# An antibody Fv against the Catovirus ubiquitin-conjugating enzyme E2

## The starting design and its footprint

The starting design was an antibody Fv set against the ubiquitin-conjugating enzyme E2 of Catovirus, possibly a single domain of the protein. All structures and changes in binding described here were computed, and none was checked by experiment.

Target sequence: MIPRNIQLIDELEESMKGKYGEVSFGVLDNDITLTNWQGSIITNKGDIIEFTFVCEMNYPMTPPKITFNINNQNNYITKICLNDGTLKNDVKEKLDWKSNHTIGEYLTRIKRMIDN

Starting design: VH: QVQLQQSDAELVKPGASVKISCKASGYNLTFLSIHWVKQKPEQGLEWIGYINPFNGNAKYNEKFKGKATLTADKSSSTAYMQLNSLTSEDSAVYFCKMSILRYWGQGTTLTVSS VL: DIVMTQSQKFMSTSLGNRVSVTCKASQNINDYLAWFQQKPGQSPKTLIYSAKYRASGVPDRFTGSGSGTDFTLTINNVQSEDLAEYFCQQAYSSPLTFGGGTKLEIK

Numbering is sequential along each chain and follows no antibody scheme. Binder residues carry VH or VL, and all others belong to the target.

VH gathered around a target helix at Met16, where VH Ser33 and VH His35 hydrogen-bonded to the backbone and VH Tyr50, VH Asn52 and VH Pro53 lay against the residue. Across the neighbouring strands, VH Tyr27, VH Phe31 and VH Ile100 made contacts, while VH Phe54 reached Leu12, Val27 and Asn30. VL covered the loop from Lys19 to Glu22 and extended to Arg112 on another helix.

## The VL side and the CDR-H2 edge

With the framework swap VL Y49R, the modelled interface deteriorated severely. VL Tyr49 had rested on Gly21 and Glu22, whereas the arginine design could not be placed on the target with any confidence. A nearby glutamate might seem to invite a positive charge, but the flat ring was probably a better cover for this loop than a long, flexible side chain.

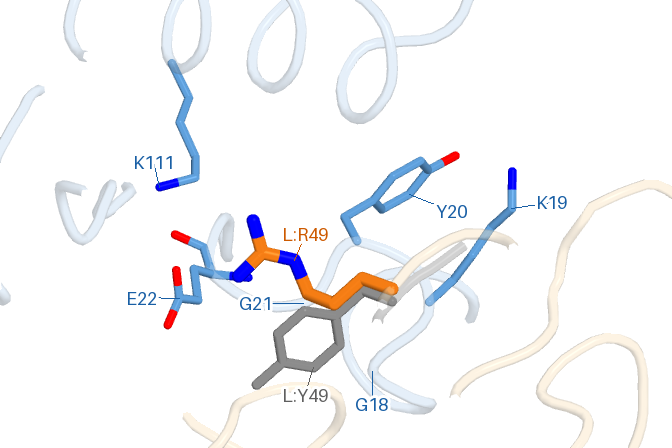
VL Y49R, laid onto the earlier design's pose near target Gly18 to Glu22 and Lys111, with the old side chain gray, the new one orange and target residues blue. In every panel, a dashed line is a polar contact in that particular model; some don't hold up in repeat predictions, and the text doesn't count them.

VL Y53D + A91V ranked far better than the starting design and became the running best. In CDR-L2, VL Tyr53 had hydrogen-bonded to Arg112 and lain against it, and the aspartate formed a salt bridge there instead. In CDR-L3, VL Ala91 had grazed Lys17, and the valine brushed Lys19 too. VL Tyr32 also gained packing and a hydrogen bond with Glu14, and VL Ser50 a hydrogen bond with Lys19. Charge pairing is a plausible contributor, but neither swap was tested alone.

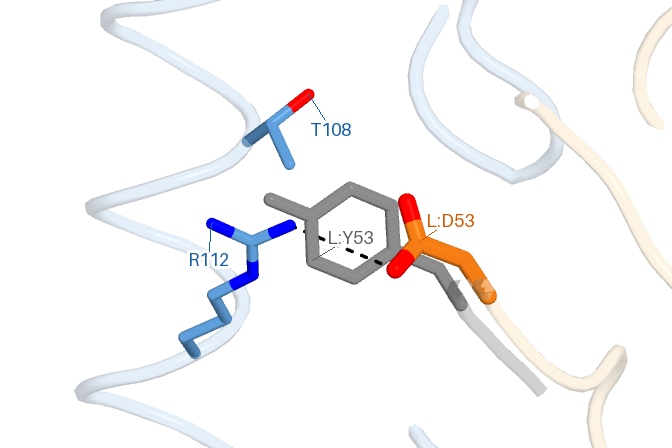
VL Y53D beside target Thr108 and Arg112.

VH F54K, in CDR-H2, was predicted to be harmful. The phenylalanine had packed against Val27, Asp29 and Asn30, while the lysine only skimmed Val27, Leu28, Asp29 and Gln38 and formed no salt bridge. VH Phe31 picked up Ser40, and VH Ile100 lost Glu22. Giving up the broad surface of the ring was the likely cost.

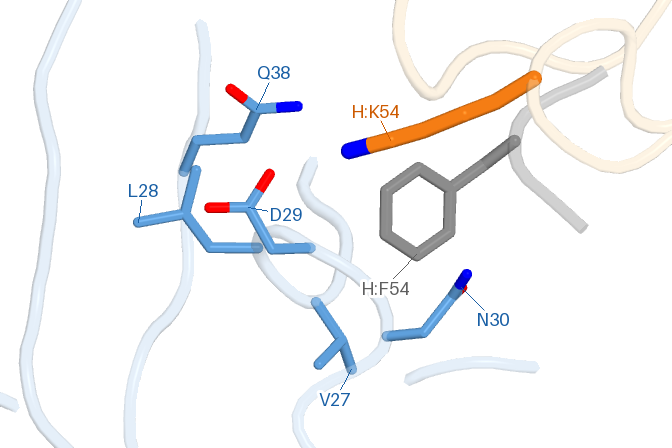
VH F54K with target Val27 to Asn30 and Gln38.

## Around the Lys19 to Glu22 loop

The design carrying VL D31S ranked worse than the running best. VL Asp31, in CDR-L1, had held a salt bridge with Lys19, and the short, neutral serine kept no lasting contact. VL Tyr32 also let go of Glu14, and VL Ser50 lost its bond to the Lys19 backbone. New VH contacts with Gly21 and Ile42 apparently did not compensate.

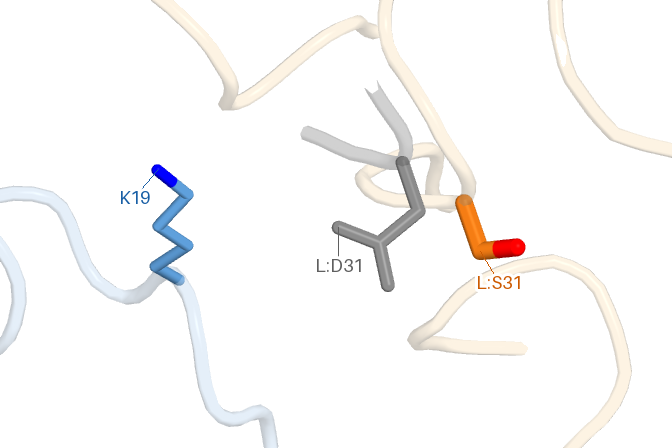
VL D31S next to target Lys19.

VL S50P was predicted to be very harmful. This CDR-L2 serine had hydrogen-bonded to both the backbone and the side chain of Lys19, and with proline no reliable pose emerged. Proline lacks a backbone NH and restricts the shape of the chain, so it may have distorted the loop, although there were no contacts to confirm this.

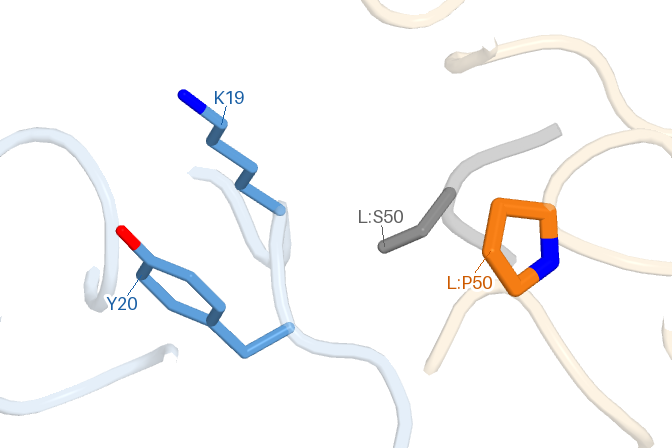
VL S50P near target Lys19 and Tyr20.

The modelled interface deteriorated with VL D31Y. Despite its greater reach, the tyrosine found no stable partner to replace the salt bridge with Lys19. As with serine, the contacts of VL Tyr32 with Glu14 and of VL Ser50 with the Lys19 backbone disappeared, suggesting that the aspartate helped to position its neighbours.

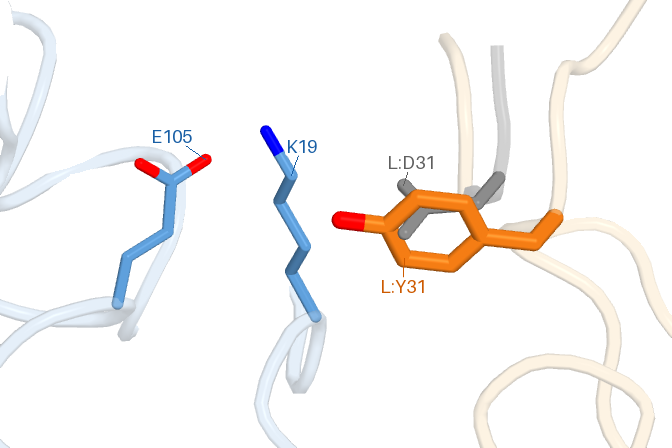
VL D31Y with target Lys19 and Glu105.

VL S50Q ranked about level with the running best and was not kept. The glutamine exchanged the serine's hydrogen bonds to Lys19 for packing against Lys19 and Tyr20. Meanwhile VH Ser99 gained contact with Gly18 and VH Phe31 lost Ser24. Those hydrogen bonds therefore seemed replaceable, which points to backbone constraint as the likelier trouble with proline.

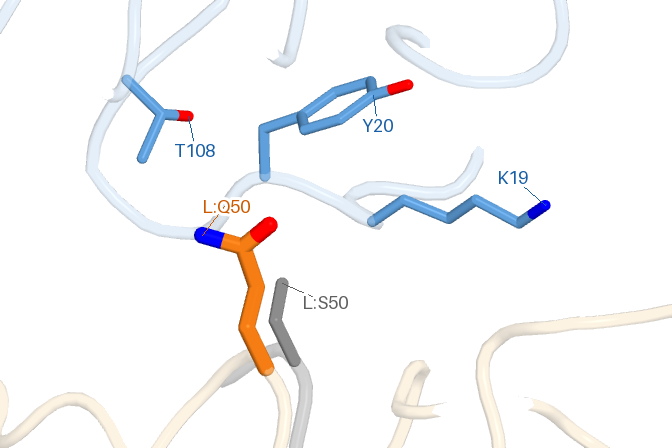
VL S50Q among target Lys19, Tyr20 and Thr108.

VL S56T, also in CDR-L2, was predicted to be harmless but brought no gain, so serine stayed. Threonine has a hydroxyl too, and it preserved the backbone and side-chain hydrogen bonds to Glu22 as well as the packing on Asn44. An added bond to the Thr43 backbone made no evident difference.

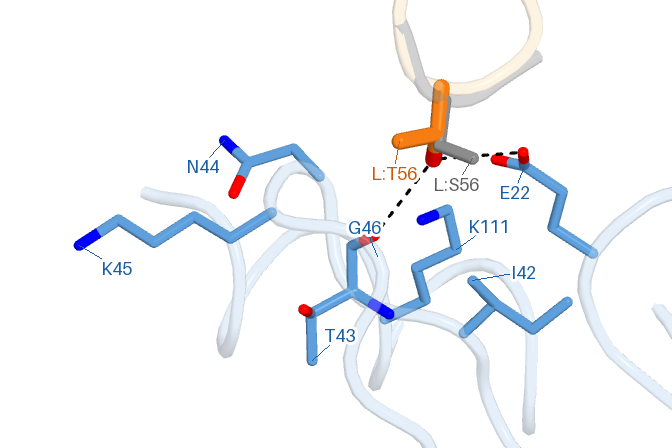
VL S56T with target Glu22, Ile42 to Gly46 and Lys111.

VL D31E ranked worse, even though it conserved the negative charge. The glutamate did not maintain the salt bridge with Lys19 or any other regular contact. VL Tyr32 again lost Glu14, and VL Ser50 dropped a hydrogen bond to Lys19. One extra methylene presumably put the carboxylate out of position, so length appeared to matter along with charge.

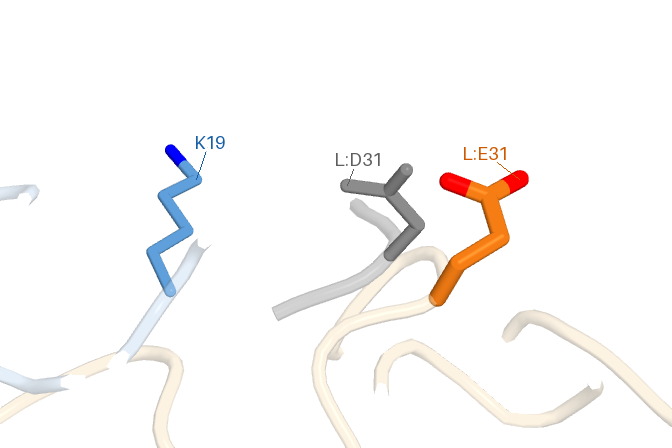
VL D31E beside target Lys19.

After the CDR-L2 swap VL A55N, the modelled interface deteriorated sharply. Alanine and asparagine both made only glancing contact with Glu22, but their surroundings differed. VL Tyr49 stopped packing on Glu22 and VL Ser56 lost its backbone bond to it, while VH Arg102 took it up in a salt bridge and other VH contacts shifted. The larger, polar side chain may have unsettled the way VL held this glutamate.

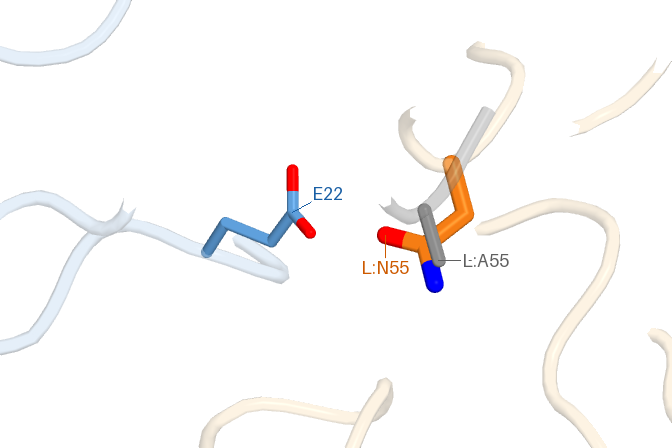
VL A55N near target Glu22.

VL Y32K, in CDR-L1, ranked far worse. The tyrosine had hydrogen-bonded to Glu14 and lain across both Glu14 and Lys19, whereas the lysine kept only the packing on Lys19. The salt bridges from VL Asp31 to Lys19 and from VL Asp53 to Arg112 vanished, along with a bond from VL Ser50 to Lys19. Losing the ring and placing a positive charge beside a target lysine could both have contributed.

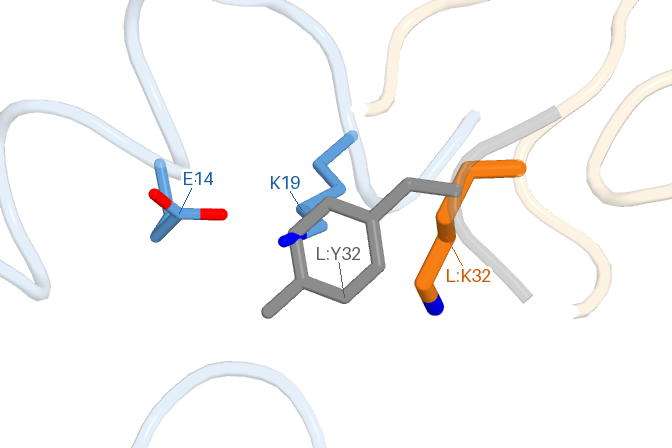
VL Y32K with target Glu14 and Lys19.

VL D31L was predicted to be strongly harmful. Leucine is branched like aspartate but cannot pair with a charge, and it made no persistent contact with the target. VL Tyr32 once more lost Glu14, and at Glu22 the packing of VH Ile100 gave way to a salt bridge from VH Arg102. The contacts did not clearly show why leucine fared worse than the other replacements.

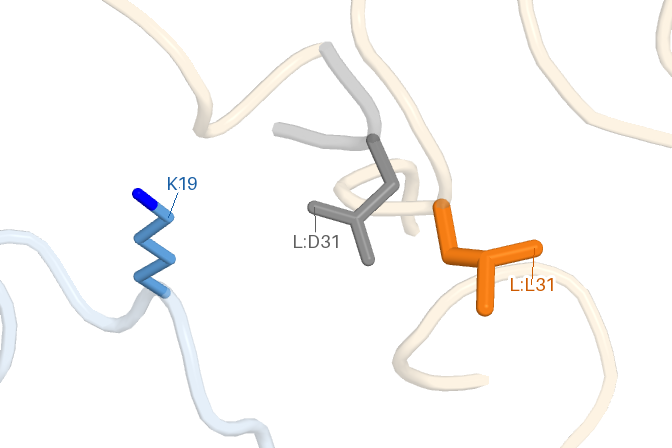
VL D31L next to target Lys19.

## The Met16 helix and its surroundings

With VH S99Q, in CDR-H3, the modelled interface was neither better nor worse, and the swap was left behind. The serine had sat loosely near Ser15, Met16, Gly18, Gly21 and Ser24. The longer glutamine hydrogen-bonded to the backbone and side chain of Ser15 and packed on Ser24. Its new bonds may only have repaid the cost of taking an amide out of water.

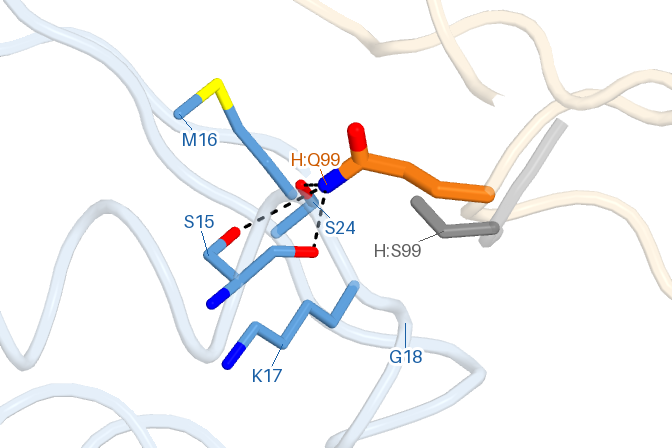
VH S99Q with target Ser15 to Gly18 and Ser24.

The CDR-H1 swap VH T30L ranked worse than the running best. Threonine and leucine each made only slight contact with Gln38, so the extra hydrophobic bulk found nothing new to cover. The contacts offered no explanation for the decline.

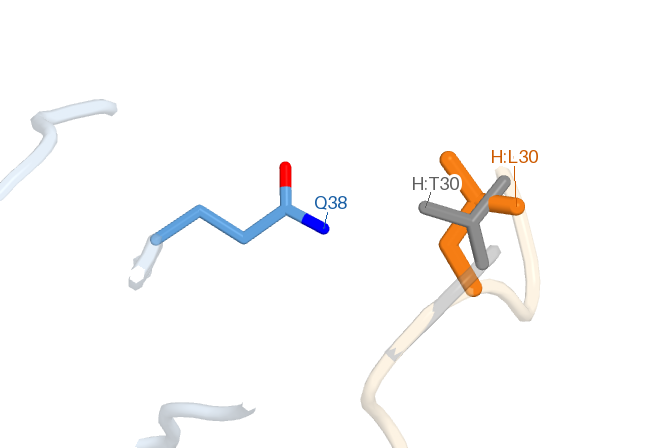
VH T30L near target Gln38.

For VH N52S, in CDR-H2, the prediction was that the swap was harmful. Both side chains packed on Met16, leaving no visible loss of contact to account for the result. The smaller serine might have fitted the methionine less closely or supported the loop less well.

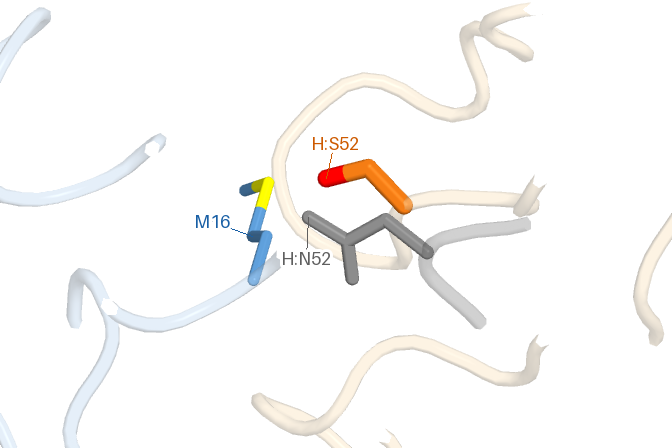
VH N52S against target Met16.

VL Y32E + V91Y ranked far worse. Beforehand, VL Tyr32 had spanned Glu14 and Lys19, and VL Val91 had lightly touched Lys17 and Lys19. The double swap yielded no trustworthy pose. A glutamate could be repelled by Glu14, and a tyrosine could crowd the space by the lysines, but the two effects could not be separated.

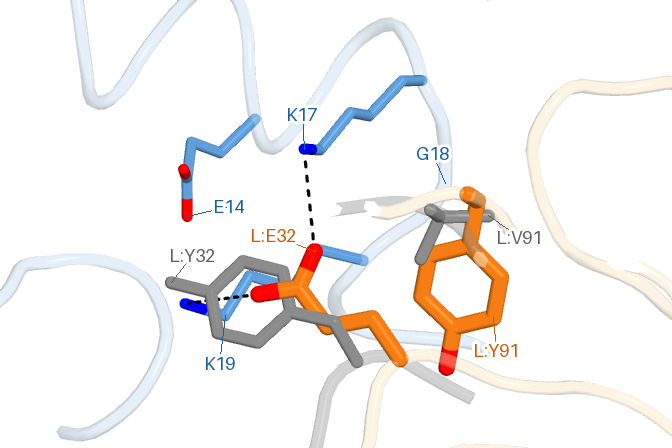
VL Y32E + V91Y with target Glu14 and Lys17 to Lys19.

## The strand and loop from Ser24 to Asn30

The modelled interface improved with VH F54Y, and this design became the running best. The phenylalanine had offered only packing, against Val27, Asp29 and Asn30. Tyrosine packed on Val27, Leu28 and Asp29 and added hydrogen bonding to the backbone from Val27 to Asn30. Nearby, VH Leu32 replaced VH Phe31 against Ser24, and VH Ser99 gained Gly18. Unlike lysine, tyrosine retained the ring, and its hydroxyl probably suited the exposed backbone.

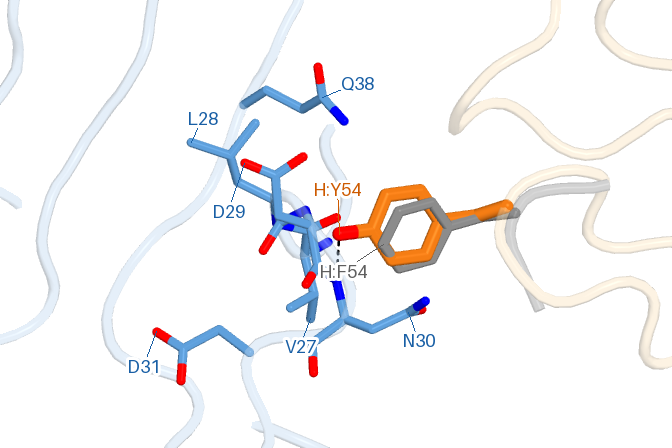
VH F54Y with target Val27 to Asp31 and Gln38.

VH F31Q, in CDR-H1, ranked better than that design and was carried forward. The phenylalanine had lain on Phe25, Gln38 and Gly39. The glutamine packed on Gly26 and Gln38, hydrogen-bonded to the Val27 backbone, and bonded to Ser24 through its own backbone. VH Ile100 gained Val23 and VL Tyr49 gained Tyr20, while the recent contacts of VH Leu32 and VH Ser99 were lost. An amide seemed to match the polar groups of this strand better than a plain ring did.

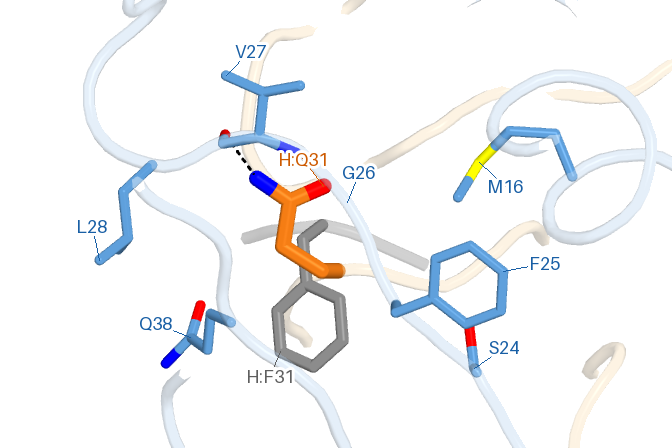
VH F31Q with target Met16, Ser24 to Leu28 and Gln38.

## The resulting interface

The best design overall combined VL Y53D + A91V with VH F54Y and VH F31Q. It ranked far better than the start, and its interface was modelled with confidence. In this model, the hydrogen bonds of VH Tyr54 centred on the backbone and side chain of Asp29.

Final design: VH: QVQLQQSDAELVKPGASVKISCKASGYNLTQLSIHWVKQKPEQGLEWIGYINPYNGNAKYNEKFKGKATLTADKSSSTAYMQLNSLTSEDSAVYFCKMSILRYWGQGTTLTVSS VL: DIVMTQSQKFMSTSLGNRVSVTCKASQNINDYLAWFQQKPGQSPKTLIYSAKDRASGVPDRFTGSGSGTDFTLTINNVQSEDLAEYFCQQVYSSPLTFGGGTKLEIK

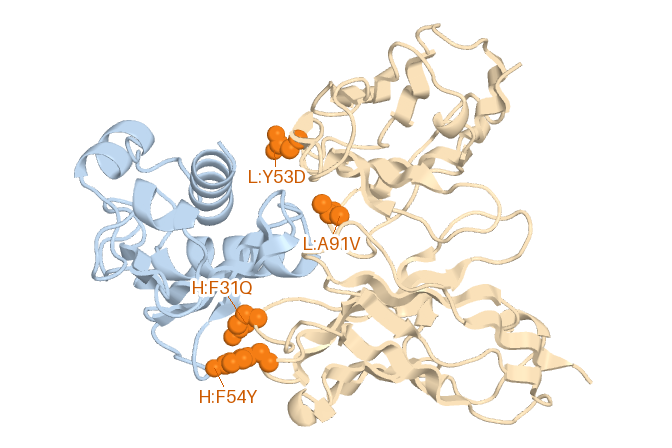
The whole final complex, with the target pale blue, the binder pale orange and the side chains that differ from the start as orange spheres.

## What this target wants from a binder

On the VL side, the predictions favored a precise fit to the Lys19 to Glu22 loop. That meant VL Asp31 pairing with Lys19, VL Tyr32 spanning Glu14 and Lys19, and VL Tyr49 covering the loop. Small VL Ala55 beside a hydroxyl residue at VL 56 suited Glu22, and VL 50 accepted serine or glutamine. VL Asp53 facing Arg112 and VL Val91 by Lys17 and Lys19 were favored as a pair.

On the VH side, they favored side chains able to both pack and hydrogen-bond to the target backbone, namely VH Gln31 along the strand and VH Tyr54 at the following loop. VH Asn52 was preferred to serine at Met16. VH Ser33 and VH His35 on the Met16 backbone, and VH Tyr27 and VH Ile100 on the strands, remained in the interface but were never varied.

The predictions argued against trading the contacting rings at VL 32, VL 49 and VH 54 for positive charges, and against every tested replacement of VL Asp31, including glutamate. Proline at VL 50, asparagine at VL 55 and leucine at VH 30 were also disfavored. Extra hydrogen bonds alone, as at VL 56 and VH 99, brought no predicted benefit.